Engineer: The target is Mini-ribonuclease 3, with this sequence: MDNQQDNHIKLLNPLTLAYMGDAVLDQYVRTYIVLKLKSKPNKLHQMSKKYVSAKSQAQTLEYLMEQEWFTDEEMDILKRGRNAKSHTKAKNTDVQTYRKSSAIEAVIGFLYLEKREERLEALLNKIITIVNER

The starting design is a 90-residue minibinder: MKEVKRLMSMVEAQMFDTFRALKKLRSKAYDEGSEDLIRKYEEYSRDLFIHLVEYAYIAMNLNGDSERELRELLAKLKYLEKKIQEAIAQ

The two are predicted to dock like this:
């Protein structure tokens, strides 16, 4: 078996990558809230939602795409994630929001699994900044 | 061979729909501050992960059992979505 790290991660279904990215982003946001903001415990879920909701993630993806922020490799991951199949028609606005959400999460998951730590942190910090300035 | 590819397409579509439902459950749990819904979200999130890994293994190791395995996985994913939707509806 040759070096399989690149082959395995690139071959993972985009939704598996997105599942991992969702968890990574959630952990990063919780860390940010705990360390940077003094919040009452009953507001932590509300604060998390503005960073991790599908709507927020879709808006962040659209902004970063307009800024041409992603590398070519990351763009390939995004295209695969945005082509995710659904039993619901593609015109459904809700489905489109979750496709975009899953696409940016797939990039996060890809960077995490590839151990691209500096690029991953750059993306996660960029997401926090974008949401805070919205 | 055609049937395996058809089933893979169906499973992938169901994975997306189940993941979408799971995110809706998380959103509801956060909006309501419901410890019960948060626990269900965490349980169903773990179940989805197991199914996603199972799919990745089947897709990378296609063999004579793959049609049966994909049919079983599709049923598991549909059942998981049903549980998630029931939690959302309560």
């Amino acid at each position: 078996m040759d070096n399989q790290q690149d082959n395995h991660i690139k071959l993972l279904n985009p939704l598996t990558l997105a599942y991992m990215g969702d968890a990574v982003l959630d952990q990063y946001v919780r860390t940010y809230i705990v360390l940077k903001l003094k919040s009452k415990p009953n507001k932590l879920h509300q604060m998390s939602k503005k960073y991790v909701s599908a709507k927020s993630q879709a808006q962040t993806l659209e902004y970063l795409m307009e800024q041409e922020w992603f590398t070519d490799e990351e763009m390939d991951i995004l295209k695969r994630g945005r082509n995710a199949k659904s039993h619901t028609k593609a015109k459904n606005t809700d489905v489109q929001t979750y496709r975009k959400s899953s696409a940016i999460e797939a990039v996060i998951g890809f960077l995490y699994l590839e151990k691209r730590e500096e690029r991953l942190e750059a993306l996660l910090n960029k997401i926090i900044t974008i949401v805070n300035e919205r | 061979m055609k049937e395996v590819k058809r089933l893979m397409s169906m499973v992938e579509a169901q994975m997306f729909d189940t993941f979408r439902a799971l995110k809706k459950l998380r959103s509801k749990a956060y909006d309501e501050g419901s410890e019960d819904l948060i626990r269900k979200y965490e349980e169903y999130s773990r179940d989805l992960f197991i199914h996603l890994v199972e799919y990745a293994y089947i897709a990378m190791n296609l063999n004579g059992d793959s049609e049966r395995e994909l049919r079983e996985l599709l049923a598991k994913l549909k059942y998981l979505e049903k549980k998630i939707q029931e939690a959302i509806a309560q």

How does it sit on the target?

Analyst: Mostly through its first helix. Binder F16 lies among target residues including L15, V95, Y98 and R99, and binder F19 rests against target A18 and Y19. Binder R20, K23, K24 and R26 pair with acidic target side chains, while the early part of the helix meets the target loop around K85 to H87. The second helix adds contacts with target H8, Y19 and H45. All structures and binding outcomes here are computed predictions, not measurements.

Engineer: Each design is compared with the reference, the best so far, which is initially the starting design. Binder M15 lies against target N13 and L15. Would M15Q be a step backward?

Analyst: No, the prediction is more like standing still, so the reference stays. Glutamine only grazes those residues. It is about as long as methionine but polar, and the reduced contact seems to cost little in this design.

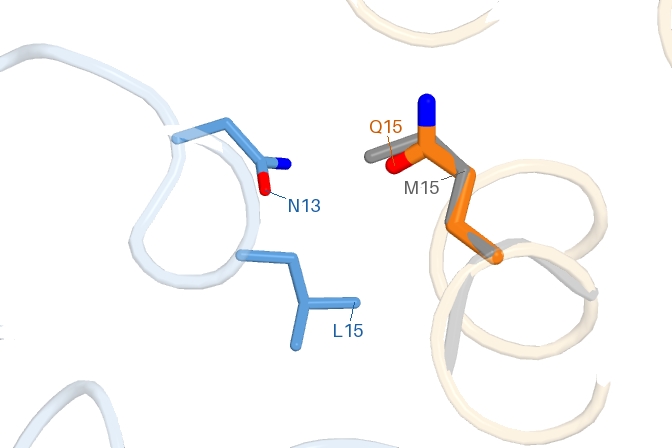
Close-up of M15Q with target N13 and L15, showing the old side chain in gray, the new one in orange and target residues in blue. Each close-up shows one of several predicted models, with close polar atoms joined by dashes; the text follows the consensus of the predictions, so the two can differ.

Engineer: Binder F19 rests against target A18 and Y19. Is the binder weaker or stronger with F19H?

Analyst: Weaker, by prediction, and F19 stays. The model cannot place this design reliably, so there are no new contacts to read. Histidine keeps a ring, but a smaller, more polar one probably suits this nonpolar patch less well.

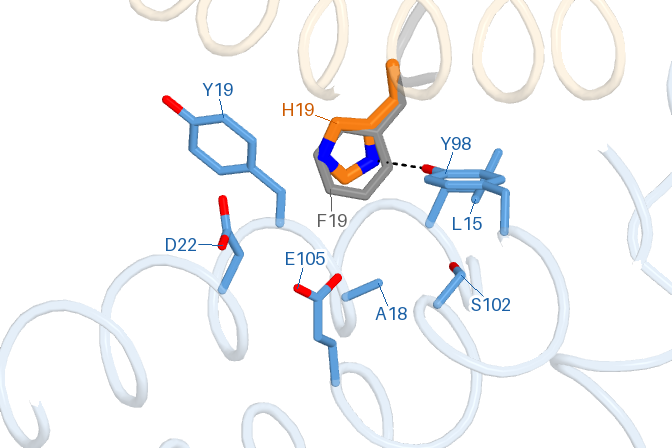
Close-up of F19H with nearby target residues including A18, Y19 and D22.

Engineer: Binder S9 hydrogen-bonds to target K85. Does S9D tighten or loosen the modelled complex?

Analyst: It tightens the modelled complex, and S9D enters the reference. Aspartate lies against target K85 and forms a salt bridge with it. Giving the positive lysine a negative partner in place of a neutral hydroxyl is the likely gain.

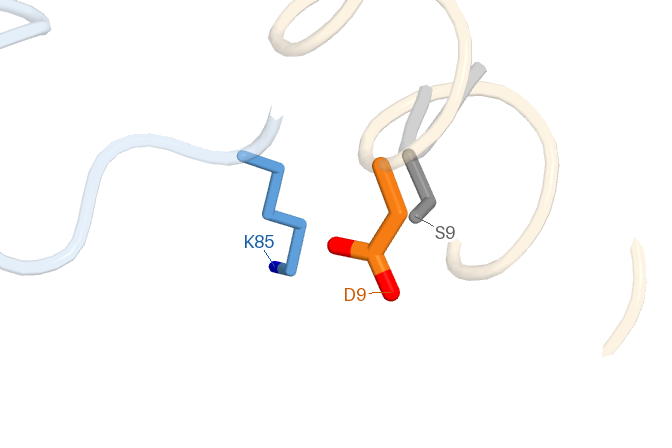
Close-up of S9D with target K85.

Engineer: Binder D17 touches target S86 and H87, hydrogen-bonding to S86 and to the backbone of H87 and T88. Is D17V likely to hurt the interaction?

Analyst: Yes, it is predicted to hurt badly, so D17 is kept. No dependable placement emerges. Valine's side chain cannot make those hydrogen bonds, and its branched shape is less favorable in a helix, so either effect could contribute.

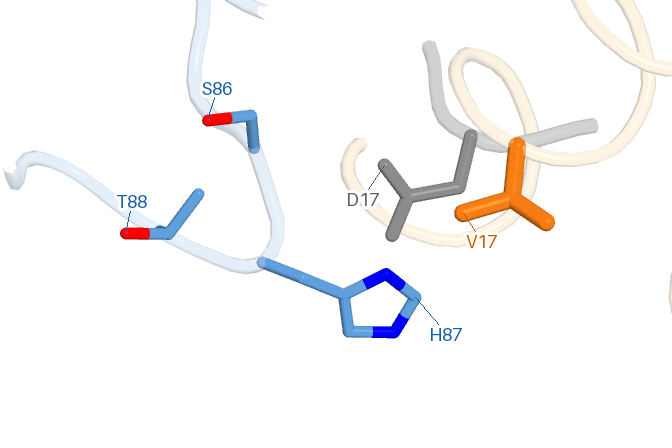
Close-up of D17V with target S86, H87 and T88.

Engineer: Binder K23 lies along target Y98, hydrogen-bonds to S101 and forms a salt bridge with E105. Can K23R be regarded as beneficial?

Analyst: No, it is predicted to be detrimental, and lysine stays. Arginine keeps those interactions and adds a hydrogen bond to target S102, so the contacts don't explain the loss. Its bulkier tip may fit less comfortably.

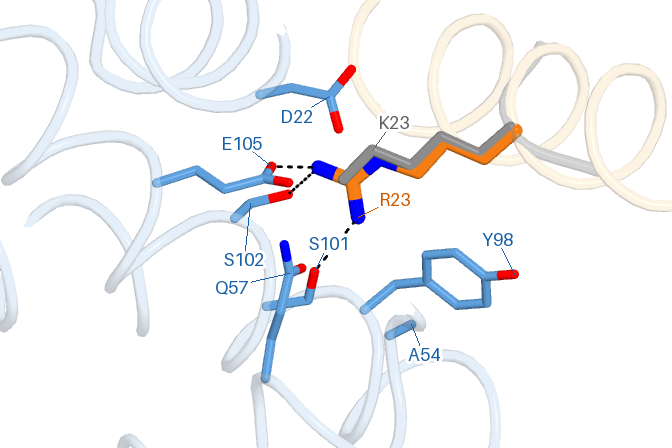
Close-up of K23R with nearby target residues including Y98, S101, S102 and E105.

Engineer: In the reference, binder F19 contacts target A18, Y19 and D22, and binder S27 just brushes target K49. Would F19L/S27Y leave the binder binding any differently?

Analyst: Yes, much more weakly in the prediction, and neither mutation is kept. The complex has no reliable arrangement. Losing the phenyl ring could matter, as F19H suggests, but tyrosine might also crowd the interface, and this design cannot separate the two.

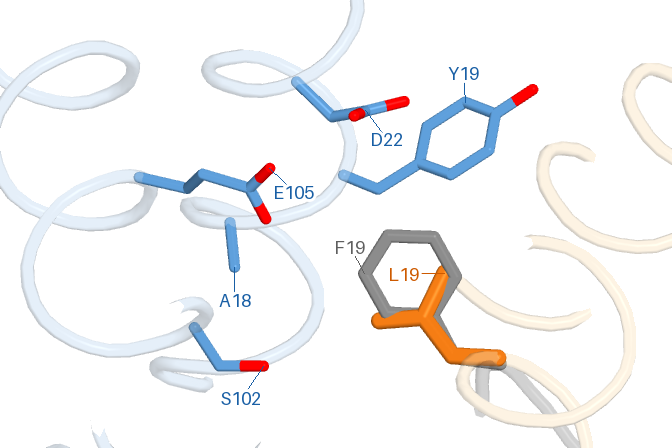
Close-up of F19L with nearby target residues including A18, Y19 and D22.

Engineer: Binder Y30 leans on target H45, and binder M60 on target H8. Would Y30F/M60F be a step backward?

Analyst: No, a predicted step forward, and both join S9D in the reference. Binder F30 still meets target H45 without the hydroxyl, while binder F60 now lies against target L11 and L12. Those leucines are plausible partners for a phenyl ring, but neither mutation is tested alone, so the credit belongs to the pair.

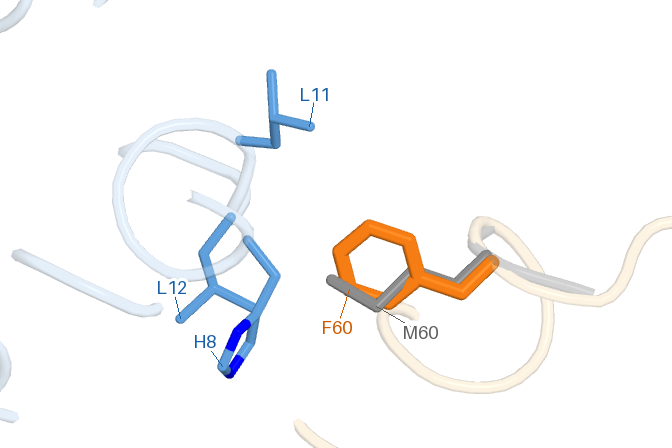
Close-up of M60F with target H8, L11 and L12.

Engineer: Binder M10 makes only glancing contact with target H87. Weaker or stronger with M10E?

Analyst: Weaker, according to the model, so M10 remains. Glutamate hydrogen-bonds to target H87, and binder M15 picks up contact with target L15. Those gains don't account for the result. Perhaps the new bond fails to repay the cost of drawing a charged group away from water.

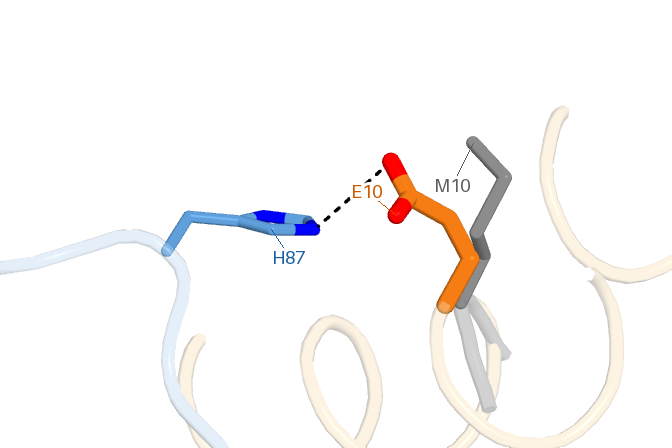
Close-up of M10E with target H87.

Engineer: In the current reference, binder M15 lies against target N13. On this background, does M15Q tighten or loosen the complex?

Analyst: It loosens the modelled complex, and methionine stays. Glutamine hardly reaches target N13, and binder F60 loses contact with target L12. The same mutation was neutral in the starting design, so its cost appears to depend on the surrounding residues, possibly through how F60 is seated.

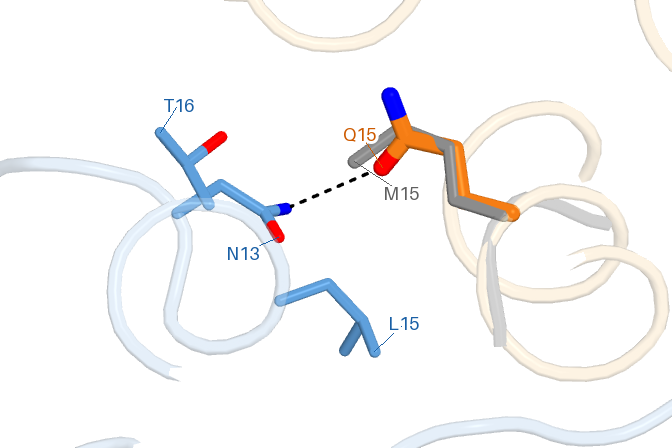
Close-up of M15Q with target N13, L15 and T16.

Engineer: Binder F49 sits against target Y19. Is F49Y likely to hurt the interaction?

Analyst: Yes, the model expects it to, and F49 is retained. Tyrosine still contacts target Y19, but its hydroxyl gains no hydrogen bond to the target. An unpartnered polar group may be the penalty, though the contacts alone don't establish that.

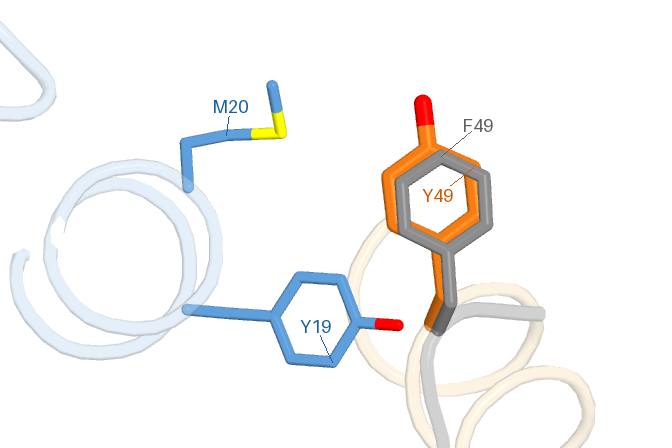
Close-up of F49Y with target Y19 and M20.

Engineer: Binder R20 hydrogen-bonds to target T88, forms a salt bridge with D94 and lies along Y98. Binder L48 touches target Y19. Can R20H/L48I be regarded as beneficial?

Analyst: No, it is predicted to be highly detrimental, and both are dropped. The model finds no trustworthy binding arrangement. Histidine is shorter than arginine and mostly uncharged, while isoleucine branches closer to the backbone than leucine. Either could disturb the fit.

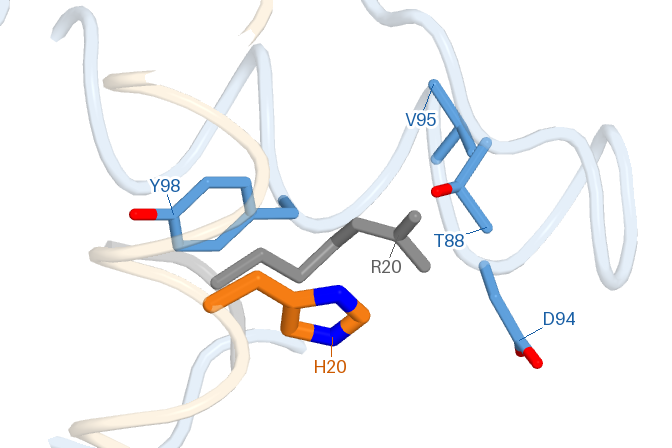
Close-up of R20H with target T88, D94, V95 and Y98.

Engineer: Take R20K alone, replacing that same arginine beside target T88, D94 and Y98. Would it bind any differently from the reference?

Analyst: Yes, far more weakly by prediction, so R20 stays. Lysine preserves the salt bridge to target D94 and the contact with Y98, but loses the hydrogen bond to T88. Positive charge alone seems insufficient. The position probably needs arginine's reach and its broad hydrogen-bonding tip, which histidine also lacks.

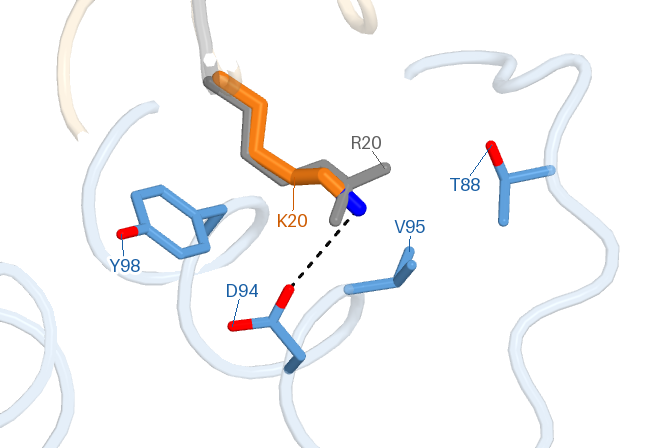
Close-up of R20K with target T88, D94, V95 and Y98.

Engineer: Binder Y55 rests on target N13. Would Y55N be a step backward?

Analyst: No, the model makes it a step forward, and Y55N is carried into the reference. Asparagine scarcely touches target N13, but other contacts shift. Binder E12 gains a hydrogen bond to the backbone of target K85, and binder M15 meets target L15. Meanwhile, binder D9 and E12 lose their salt bridges to K85, and binder F16 leaves target A84. Removing the large ring may let the binder settle differently, but these mixed changes give no clear explanation.

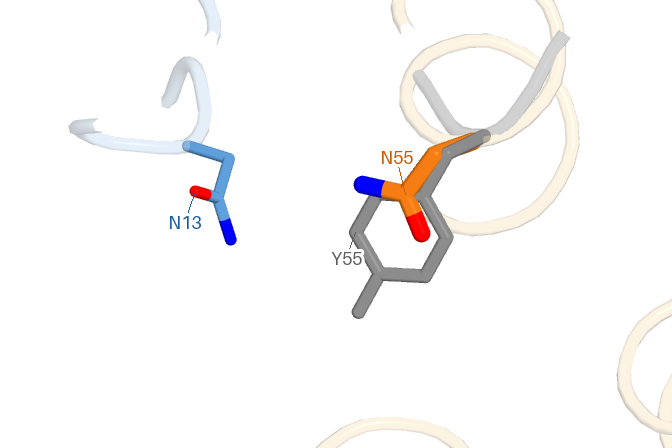
Close-up of Y55N with target N13.

Engineer: Neither binder H51 nor binder K82, on the third helix, makes steady contact with the target. Weaker or stronger with H51D/K82R?

Analyst: Predicted weaker, so the reference is unchanged. The new residues also make no steady target contact, yet binder E12 loses its hydrogen bond to the backbone of target K85. The effect is presumably indirect, through the binder's shape or charge, and cannot be assigned to either mutation.

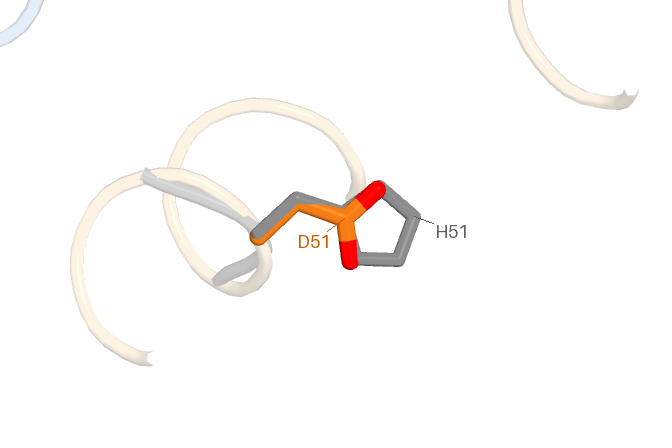
Close-up of H51D, with no target residue close enough to be drawn.

Engineer: Binder A56 only skims target L12. Does A56D tighten or loosen the modelled complex?

Analyst: It tightens it in the model, and A56D becomes part of the reference. Aspartate lies against target L12 and hydrogen-bonds to T16 and the backbone of N13. Binder L52 also gains contact with target L15, although binder E12 loses its packing against target N13, and binder F19 against target D22. The likely advantage is a short carboxylate reaching polar partners that alanine's methyl group cannot use.

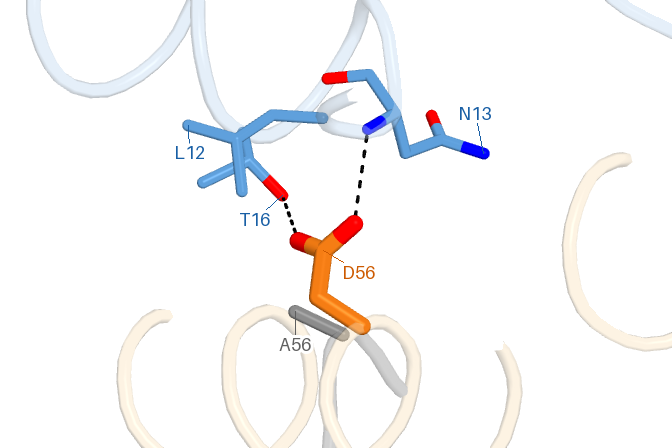
Close-up of A56D with target L12, N13 and T16.

Engineer: Binder M15 now contacts both target N13 and L15. Is M15R likely to hurt the interaction?

Analyst: Yes, severely, by prediction, and it is not adopted. The binder's position becomes uncertain. Arginine probably brings too much length and charge to a spot beside a leucine, where even neutral glutamine offers no gain.

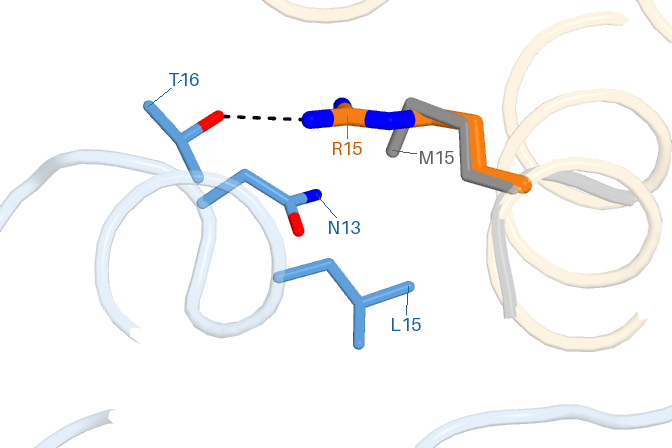
Close-up of M15R with target N13, L15 and T16.

Engineer: Besides binder M15 against target N13 and L15, there is binder K24, which forms a salt bridge with target D94 and lies along Y98. Can M15W/K24V be regarded as beneficial?

Analyst: No, the predicted effect is strongly detrimental, and the reference stands. The model cannot settle on a complex. Tryptophan may be too bulky, and valine cannot supply the salt bridge, but their separate effects are unknown.

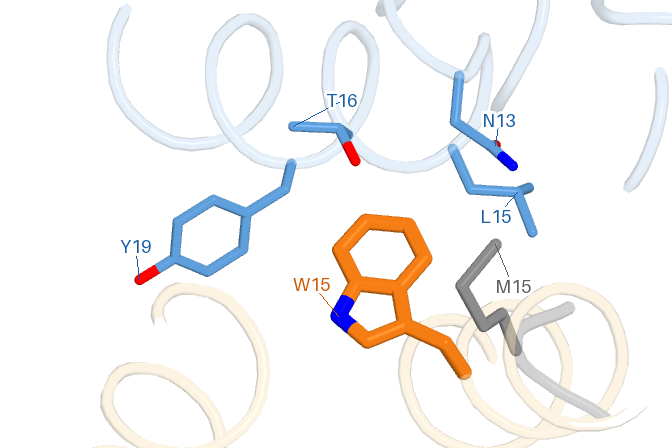
Close-up of M15W with target N13, L15, T16 and Y19.

Engineer: Which design is best overall?

Analyst: The one carrying S9D/Y30F/Y55N/A56D/M60F. Its predicted binding is far better than that of the starting design, and its interface is modelled with confidence. Its sequence is: MKEVKRLMDMVEAQMFDTFRALKKLRSKAFDEGSEDLIRKYEEYSRDLFIHLVENDYIAFNLNGDSERELRELLAKLKYLEKKIQEAIAQ

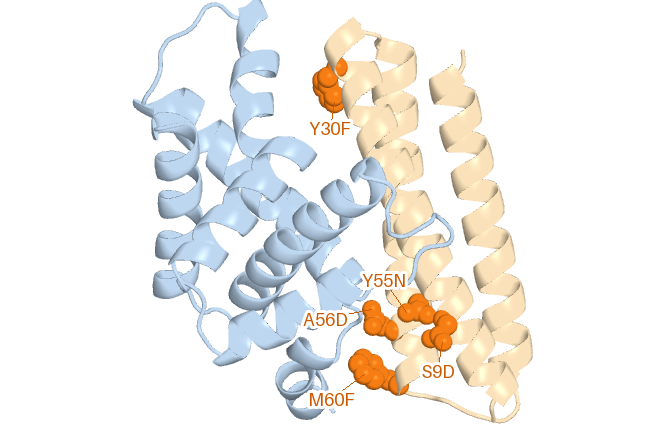
The whole final complex, with the target in pale blue, the binder in pale orange and side chains that differ from the start as orange spheres.

Engineer: What does this target want from a binder?

Analyst: The predictions favor a nonpolar center: binder F19 and F49 around target Y19, and flexible M15 beside target L15. Binder F16 and L52 also occupy this center, though neither is varied. Next to it, they favor arginine at binder position 20 for target D94 and Y98, and lysine at 23 for target S101 and E105. Binder K24, R26 and D31 supply further salt bridges.

Toward the edges, they favor aspartate at binder position 56 for target T16 and the N13 backbone, the smaller asparagine at 55, and phenylalanines at 30 and 60 as a pair, facing target H45 and the L11 and L12 patch. Aspartate is also preferred over serine at binder position 9 and over valine at 17, although neither shows a steady target contact in the final model.

They disfavor adding polarity at binder positions 15, 19 and 49, and exchanging lysine and arginine at 20 or 23. An extra hydrogen bond is no guarantee of better predicted binding, as K23R and M10E show, so a side chain apparently has to fit its surroundings as well as find a partner.